Q: A loop tyrosine, with binder side chains gathered around it, marks this site on a HAD hydrolase family protein from a Chloroflexota bacterium.

The target is: MPALGWIRQVRAGGDAHGGNLAFVRPLNIFFDVDGCLVSWNLHLRPYAREVLERLQERGHHVYMWSGYGARREVADKHDLWPLLAGIMGKPIFQYRQRLHLFTDIVPDFIIDDHREIVEALGGAVIKPPQEPLARDREMVRVYRRILEYEREHRRRWA

The starting minibinder is: MSEAQRRARDLVRSFREMVRAEFARSGLESESGKPASDEEVERMLEEFEPTPEFLHFLKKYLRIHGVDPSVLSDEELRRYFRER

Structure prediction before any mutation:
């Protein structure tokens, strides 16, 4: 399966197999929904499921969040619940000041198509889905950004 | 006004109601610890100036509901957002 080969290639360069995993703490990773995990037609973005599976395998807690309600129906439609630690709303202004009104969870890494919220809370900006969707590799790119963050985070604590 | 423009205006009004709820929740940060009153929320809305970054969320809301946000200018989006 092409998707499995892709995932193995991404992981083969990481420290997950040969590194000291005792210094990598579970991360709270927040994914925006519309224009991030799903296209404008509610199709799951290419590699989204595989990335969520790999993040869970690495011990991370993955959340969906949205400024347009919790978007529970997206998790139901795509059977994402086994891969999610939770779903929540998000602030659409004054992101850091108002975050606690939406969640007690402190994000370590945000994936969102809105640059300002990523700049405020940390993470990676994801480009909105573009046609043809089959060529979309943004989920792979942000997964690599998370792996890079893991390595930088481990150094700081070690 | 075109049908698409009227739909866009109606969605901007729906989005304003979502923002109103967020302003009401701002009262939970005040000394009262209670949602802001309708009067306080209206004042916050009157004083709120939508940035281009904020309009990004509004345009995304229109797109999610099947409306091309380009049917309204940024100025029209701000105007309709501030009405009522």
């Amino acid at each position: 399966m092409p998707a499995l080969g892709w995932i193995r290639q991404v992981r083969a360069g990481g420290d997950a197999h040969g590194g000291n995993l005792a210094f990598v703490r579970p991360l709270n990773i927040f994914f925006d929904v519309d224009g991030c995990l799903v296209s404008w037609n509610l199709h799951l973005r290419p590699y989204a499921r595989e990335v969520l599976e790999r993040l869970q395998e690495r011990g991370h807690h993955v959340y969906m969040w949205s400024g347009y309600g919790a978007r529970r129906e997206v998790a139901d439609k795509h059977d994402l619940w086994p891969l999610l630690a939770g779903i929540m709303g998000k602030p659409i202004f004054q992101y850091r000041q108002r975050l606690h009104l939406f969640t007690d969870i402190v994000p370590d890494f945000i994936i969102d198509d809105h640059r300002e919220i990523v700049e405020a809370l940390g993470g990676a900006v994801i480009k909105p889905p573009q046609e043809p969707l089959a060529r979309d590799r943004e989920m792979v790119r942000v997964y690599r950004r998370i792996l890079e963050y893991e390595r930088e985070h481990r150094r700081r604590w070690a | 006004m075109s049908e698409a423009q009227r739909r866009a205006r109606d969605l901007v009004r729906s989005f304003r109601e979502m923002v109103r709820a967020e302003f009401a929740r701002s009262g939970l940060e005040s000394e009262s610890g209670k949602p802001a009153s309708d009067e306080e929320v209206e004042r916050m809305l009157e004083e709120f100036e939508p940035t281009p970054e904020f309009l990004h969320f509004l345009k995304k809301y229109l797109r999610i509901h099947g409306v091309d946000p380009s049917v309204l200018s940024d100025e029209e989006l701000r105007r309709y957002f501030r009405e009522r």

How do they meet?

A: That tyrosine is the target's Y68, and binder helices 1 and 3 both touch it. Helix 1 also lies along the target's I92, F93 and R98, while helix 3 reaches its W40, H114 and an acidic cluster of D32, D34 and D113. All structures and binding outcomes here are computed predictions, not measurements.

Q: The first step mutates the binder with E22Y+E53F+K60V. What happens?

A: The modelled interface deteriorates sharply. The mutations remove salt bridges from binder E22 to target R98 and from binder K60 to target D32 and D113. Those losses may be responsible, but the variant cannot be placed reliably, and no mutation can be singled out.

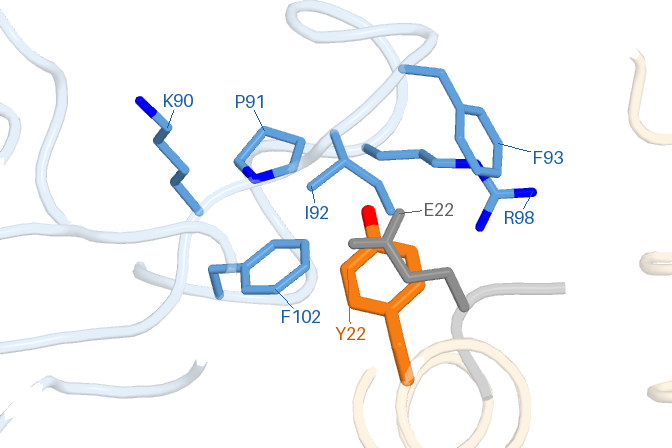
E22Y near target F93, R98 and F102, with the old side chain gray, the new one orange and target residues blue. Here and below, any dashes link polar atoms that lie close in one sampled model; the discussion ignores those that don't recur across predictions.

Q: What about E29S, in helix 1?

A: Predicted affinity is essentially unchanged. The glutamate rests against target H100 and L101, whereas serine hydrogen-bonds to H100. The trade seems even, and it is not kept.

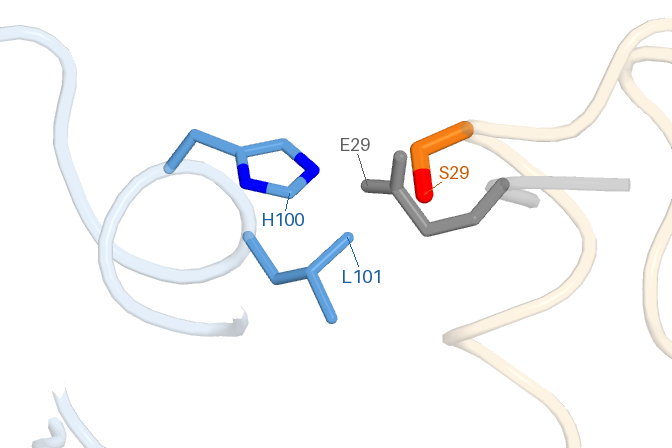
E29S beside target H100 and L101.

Q: And its neighbor, L28I?

A: The predicted effect is neutral, so L28 stays. Neither side chain makes lasting contact with the target.

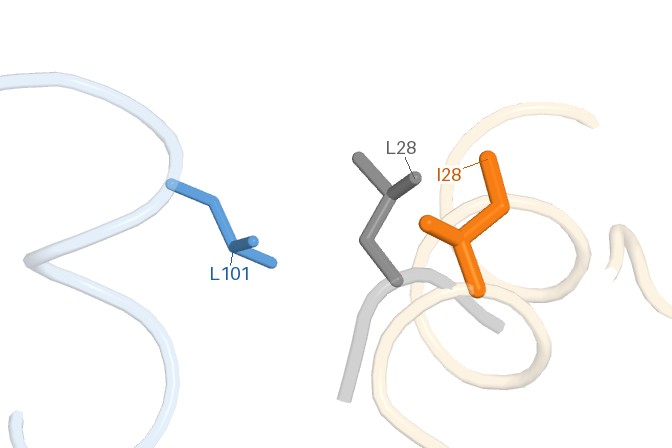
L28I with target L101.

Q: What does F15R do?

A: It is computed to be unfavorable. This helix 1 phenylalanine lies against target Y68 and I92. A charged group probably suits that largely nonpolar surface poorly, though where the arginine ends up is uncertain.

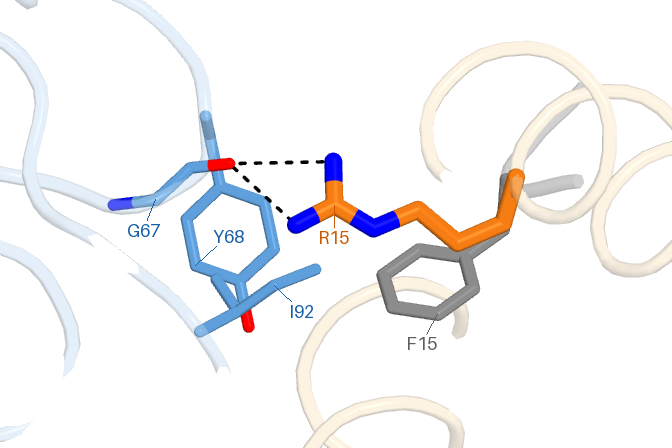
F15R with target G67, Y68 and I92.

Q: How does F23L fare, on the same helix?

A: Predicted binding stays about level, and F23 remains. Leucine still touches target F93, so an aliphatic side chain appears adequate. Binder F15 loses contact with target I92, and binder E22 loses its backbone hydrogen bond to target R98, at little apparent cost.

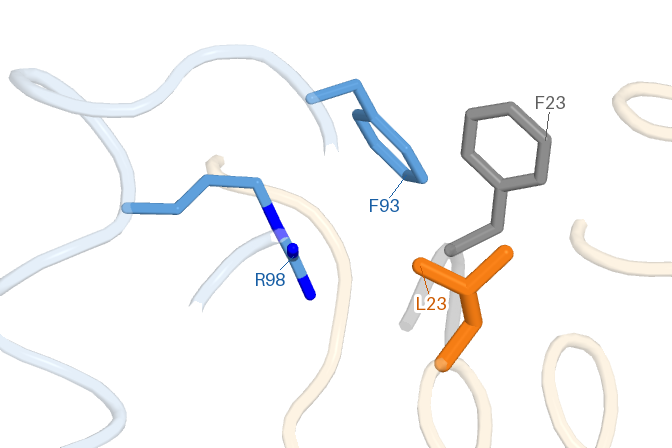
F23L near target F93 and R98.

Q: Over on helix 3, what comes of K60H+I64K?

A: Predicted affinity is much lower. Binder K60 normally pairs with target D32 and D113, while binder I64 sits against target D34 and Y68. Histidine is shorter than lysine and mostly neutral, and I64K puts a charge in place of a nonpolar contact. Either could hurt, but there is no dependable model of the new contacts.

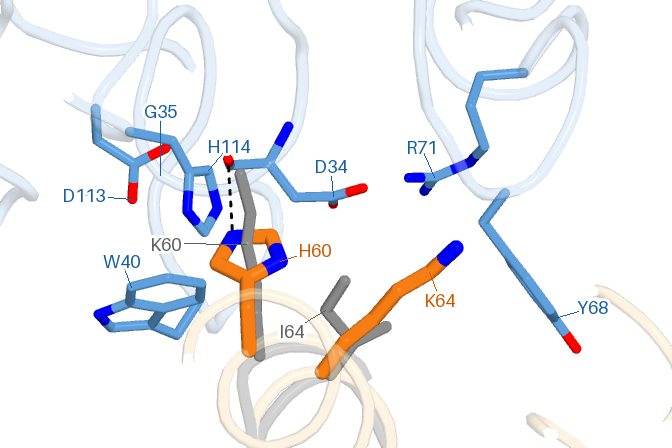
K60H+I64K among target D34, W40, Y68 and D113.

Q: And K60A alone?

A: The variant is predicted to bind more weakly, and its placement is unclear. Besides forming salt bridges, the lysine hydrogen-bonds to the backbone of target D34 and lies against target W40 and Y68. Alanine has neither the charge nor the reach, which likely explains the loss.

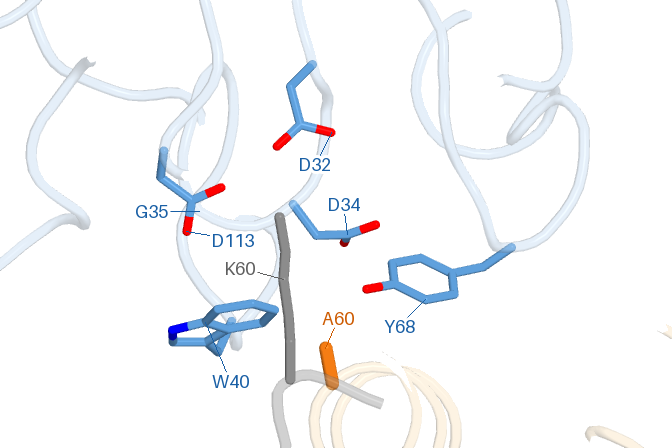
K60A with target D32, D34, W40, Y68 and D113.

Q: What follows from E22K+F23L+F57N?

A: The predicted effect is negative. E22K puts a positive charge where the binder pairs with target R98, and F57N removes a helix 3 ring nestled among target K90, I92, Y95 and H114. Since F23L alone is neutral, these two are likelier causes, although the new arrangement is unresolved.

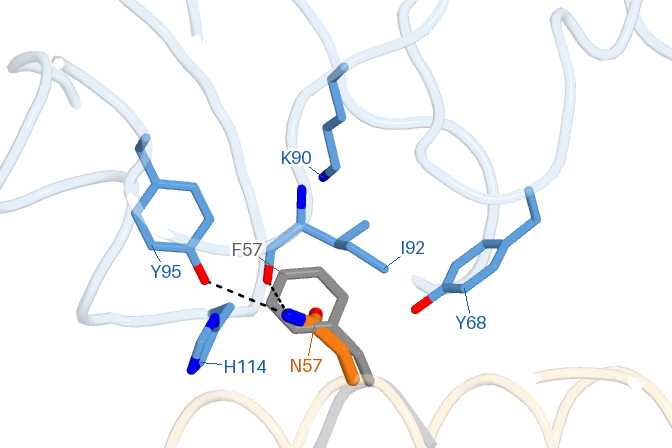
F57N among target Y68, K90, I92, Y95 and H114.

Q: Suppose the mutation there is F57Y?

A: The modelled interface improves, and this becomes the working design. The residue keeps its backbone hydrogen bond to target Y68 and its packing against I92, Y95 and H114, and adds a hydrogen bond to Y95. That bond plausibly outweighs the lost packing of this ring against target K90 and of binder F54 against target I92.

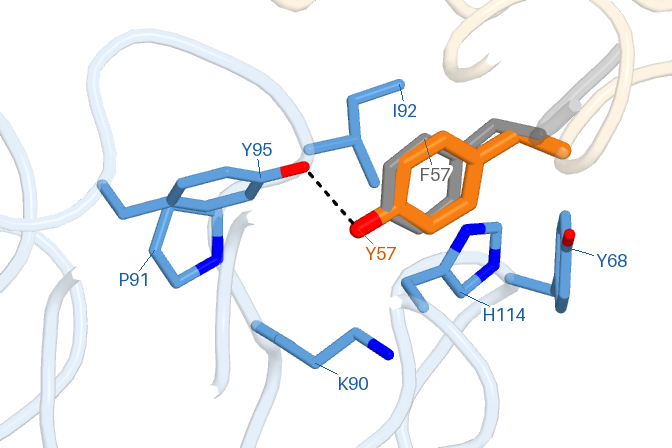
F57Y with target Y68, I92, Y95 and H114.

Q: On that background, what does S26F+E53W+Y61T do?

A: It is computed to be strongly unfavorable. In the working design, binder S26 and E53 hydrogen-bond to target R98 and Y95 respectively, and binder Y61 leans on target Y68. Bulky rings may disrupt those polar contacts while threonine covers less of Y68, but no trustworthy structure emerges to confirm it.

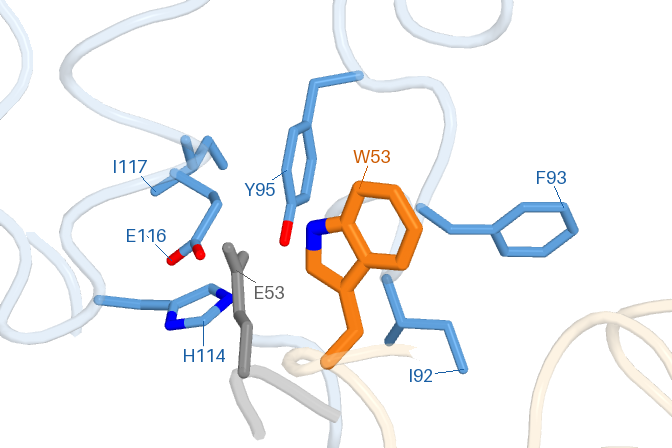
E53W near target Y95, H114 and E116.

Q: What about K60Y?

A: Predicted affinity is lower. Tyrosine still lies against target W40 and Y68 and hydrogen-bonds to D113, but the salt bridges and the bond to the D34 backbone disappear. Together with K60A, this suggests that the acidic cluster wants a positive charge, which bulk cannot replace.

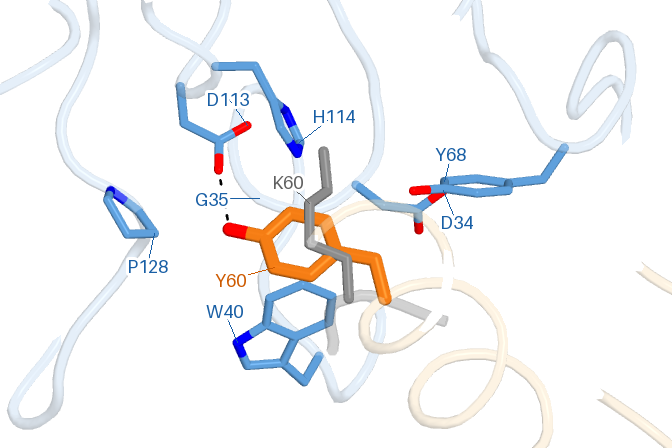
K60Y among target W40, Y68, D113 and H114.

Q: And Y57Q?

A: The design is predicted to bind far more weakly. Glutamine keeps the hydrogen bonds to target Y68 and Y95 and adds one to H114, but no longer packs against Y95. Binder K60 also loses touch with target H114. Hydrogen bonding apparently cannot stand in for the ring.

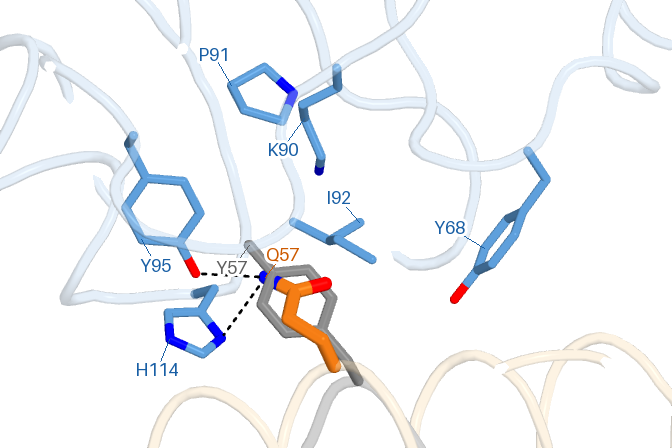
Y57Q with target Y68, I92, Y95 and H114.

Q: How does the step with E53D+I64F turn out?

A: Predicted affinity is higher, and both mutations enter the working design. The shorter aspartate gives up a hydrogen bond to target Y95 for bonds to H114 and the R115 backbone, while staying near the like-charged E116. Binder F64 meets target R71 instead of D34 and Y68. Binder F48 and T51 also gain contacts with target F93 and E116 respectively. The credit cannot be divided between the mutations.

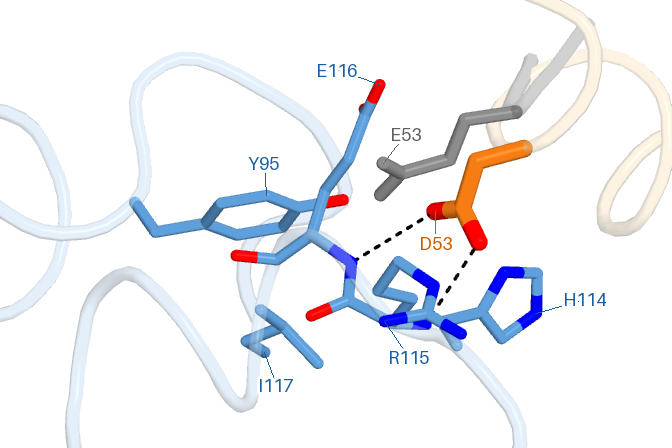
E53D beside target Y95, H114, R115 and E116.

Q: What does E31R+A36Y+F64I bring?

A: The predicted effect is positive, and all three are carried forward. The restored isoleucine returns to target D34 and Y68, while binder loop positions 31 and 36 have no persistent target contact before or after. Isoleucine may simply fit better, but indirect effects from the loop remain possible.

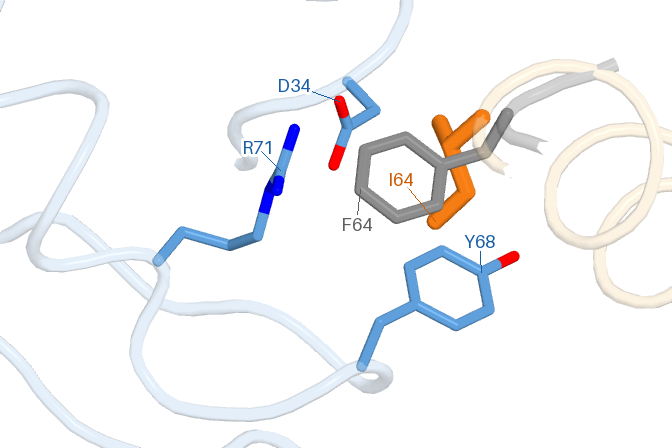
F64I with target D34, Y68 and R71.

Q: What happens with D53S?

A: The modelled interface deteriorates greatly. Aspartate hydrogen-bonds to the backbone of target R115 and E116, whereas serine bonds to Y95, H114 and E116 and no longer packs against H114. A carboxylate may suit those backbone groups at the start of a target helix well enough to offset repulsion from E116.

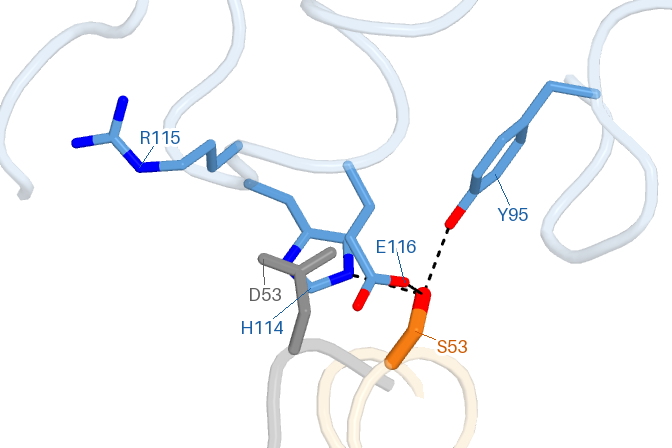
D53S near target Y95, H114, R115 and E116.

Q: And P50N, in helix 2?

A: It is computed to be favorable and joins the working design. Neither residue holds a contact with the target. Elsewhere, binder V19 and F23 gain packing against target I92, and binder S26 against target L101, while binder E22 loses its links to target R98 and F93. Helix 1 may settle differently, but the contacts offer no direct explanation.

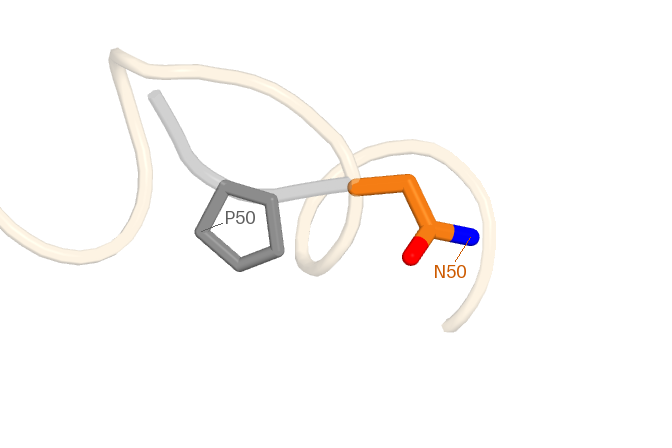
P50N, with no target residue near enough to be drawn.

Q: What is the effect of F15L+I64P?

A: Predicted affinity is far lower, so neither is kept. Binder L15 rests on target Y68, which F15 by now only grazes, while binder P64 touches target W40 instead of D34 and Y68. Proline lacks the backbone NH used in helical hydrogen bonding and may distort helix 3, though this step does not isolate it.

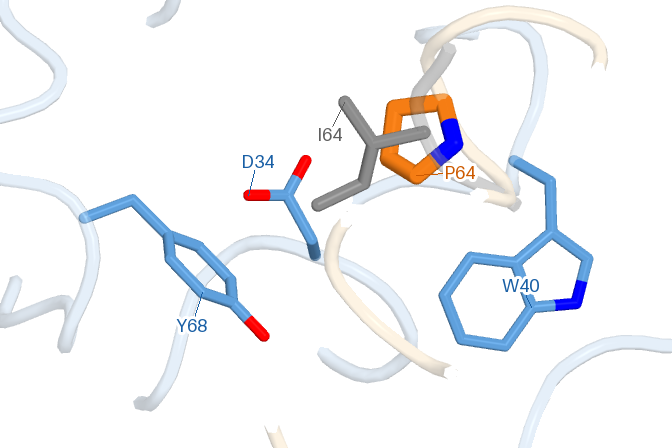
I64P with target D34, W40 and Y68.

Q: Where does that leave the design?

A: The best design carries E31R+A36Y+P50N+E53D+F57Y. It is predicted to bind much more tightly than the start, and its interface is modelled with confidence.

Its sequence is: MSEAQRRARDLVRSFREMVRAEFARSGLESRSGKPYSDEEVERMLEEFENTPDFLHYLKKYLRIHGVDPSVLSDEELRRYFRER

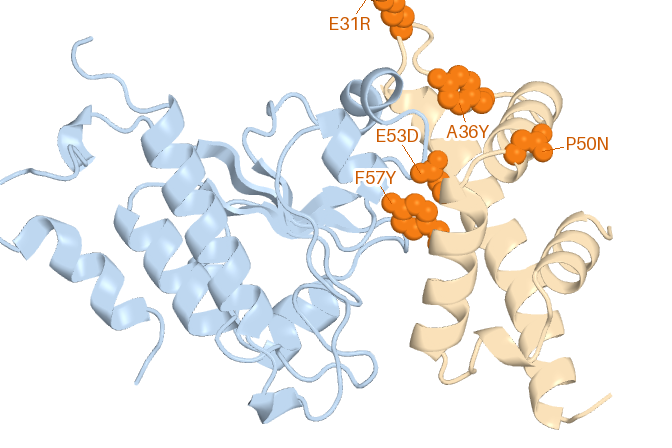
The whole final complex, with the target pale blue, the binder pale orange and side chains that differ from the start as orange spheres.

Q: So what does this target want from a binder?

A: The predictions favor an interface anchored on helix 3. They favor lysine at binder position 60 to pair with target D32 and D113, and an aromatic ring at 57, preferably tyrosine, to pack against target I92 and H114 and bond to Y95. At 53, beside target Y95 and H114, aspartate fares far better than serine.

Around that core, the models place binder M18, Y61 and I64 against target Y68, and nonpolar V19, F23 and F48 on the target's I92 and F93 patch, though their individual worth is less certain. Binder positions 23, 28 and 29 tolerate the substitutions tried. The predictions argue against removing the charge at 60 or the ring at 57, against arginine at 15 and, more tentatively, against proline at 64 or bulky aromatics at 53.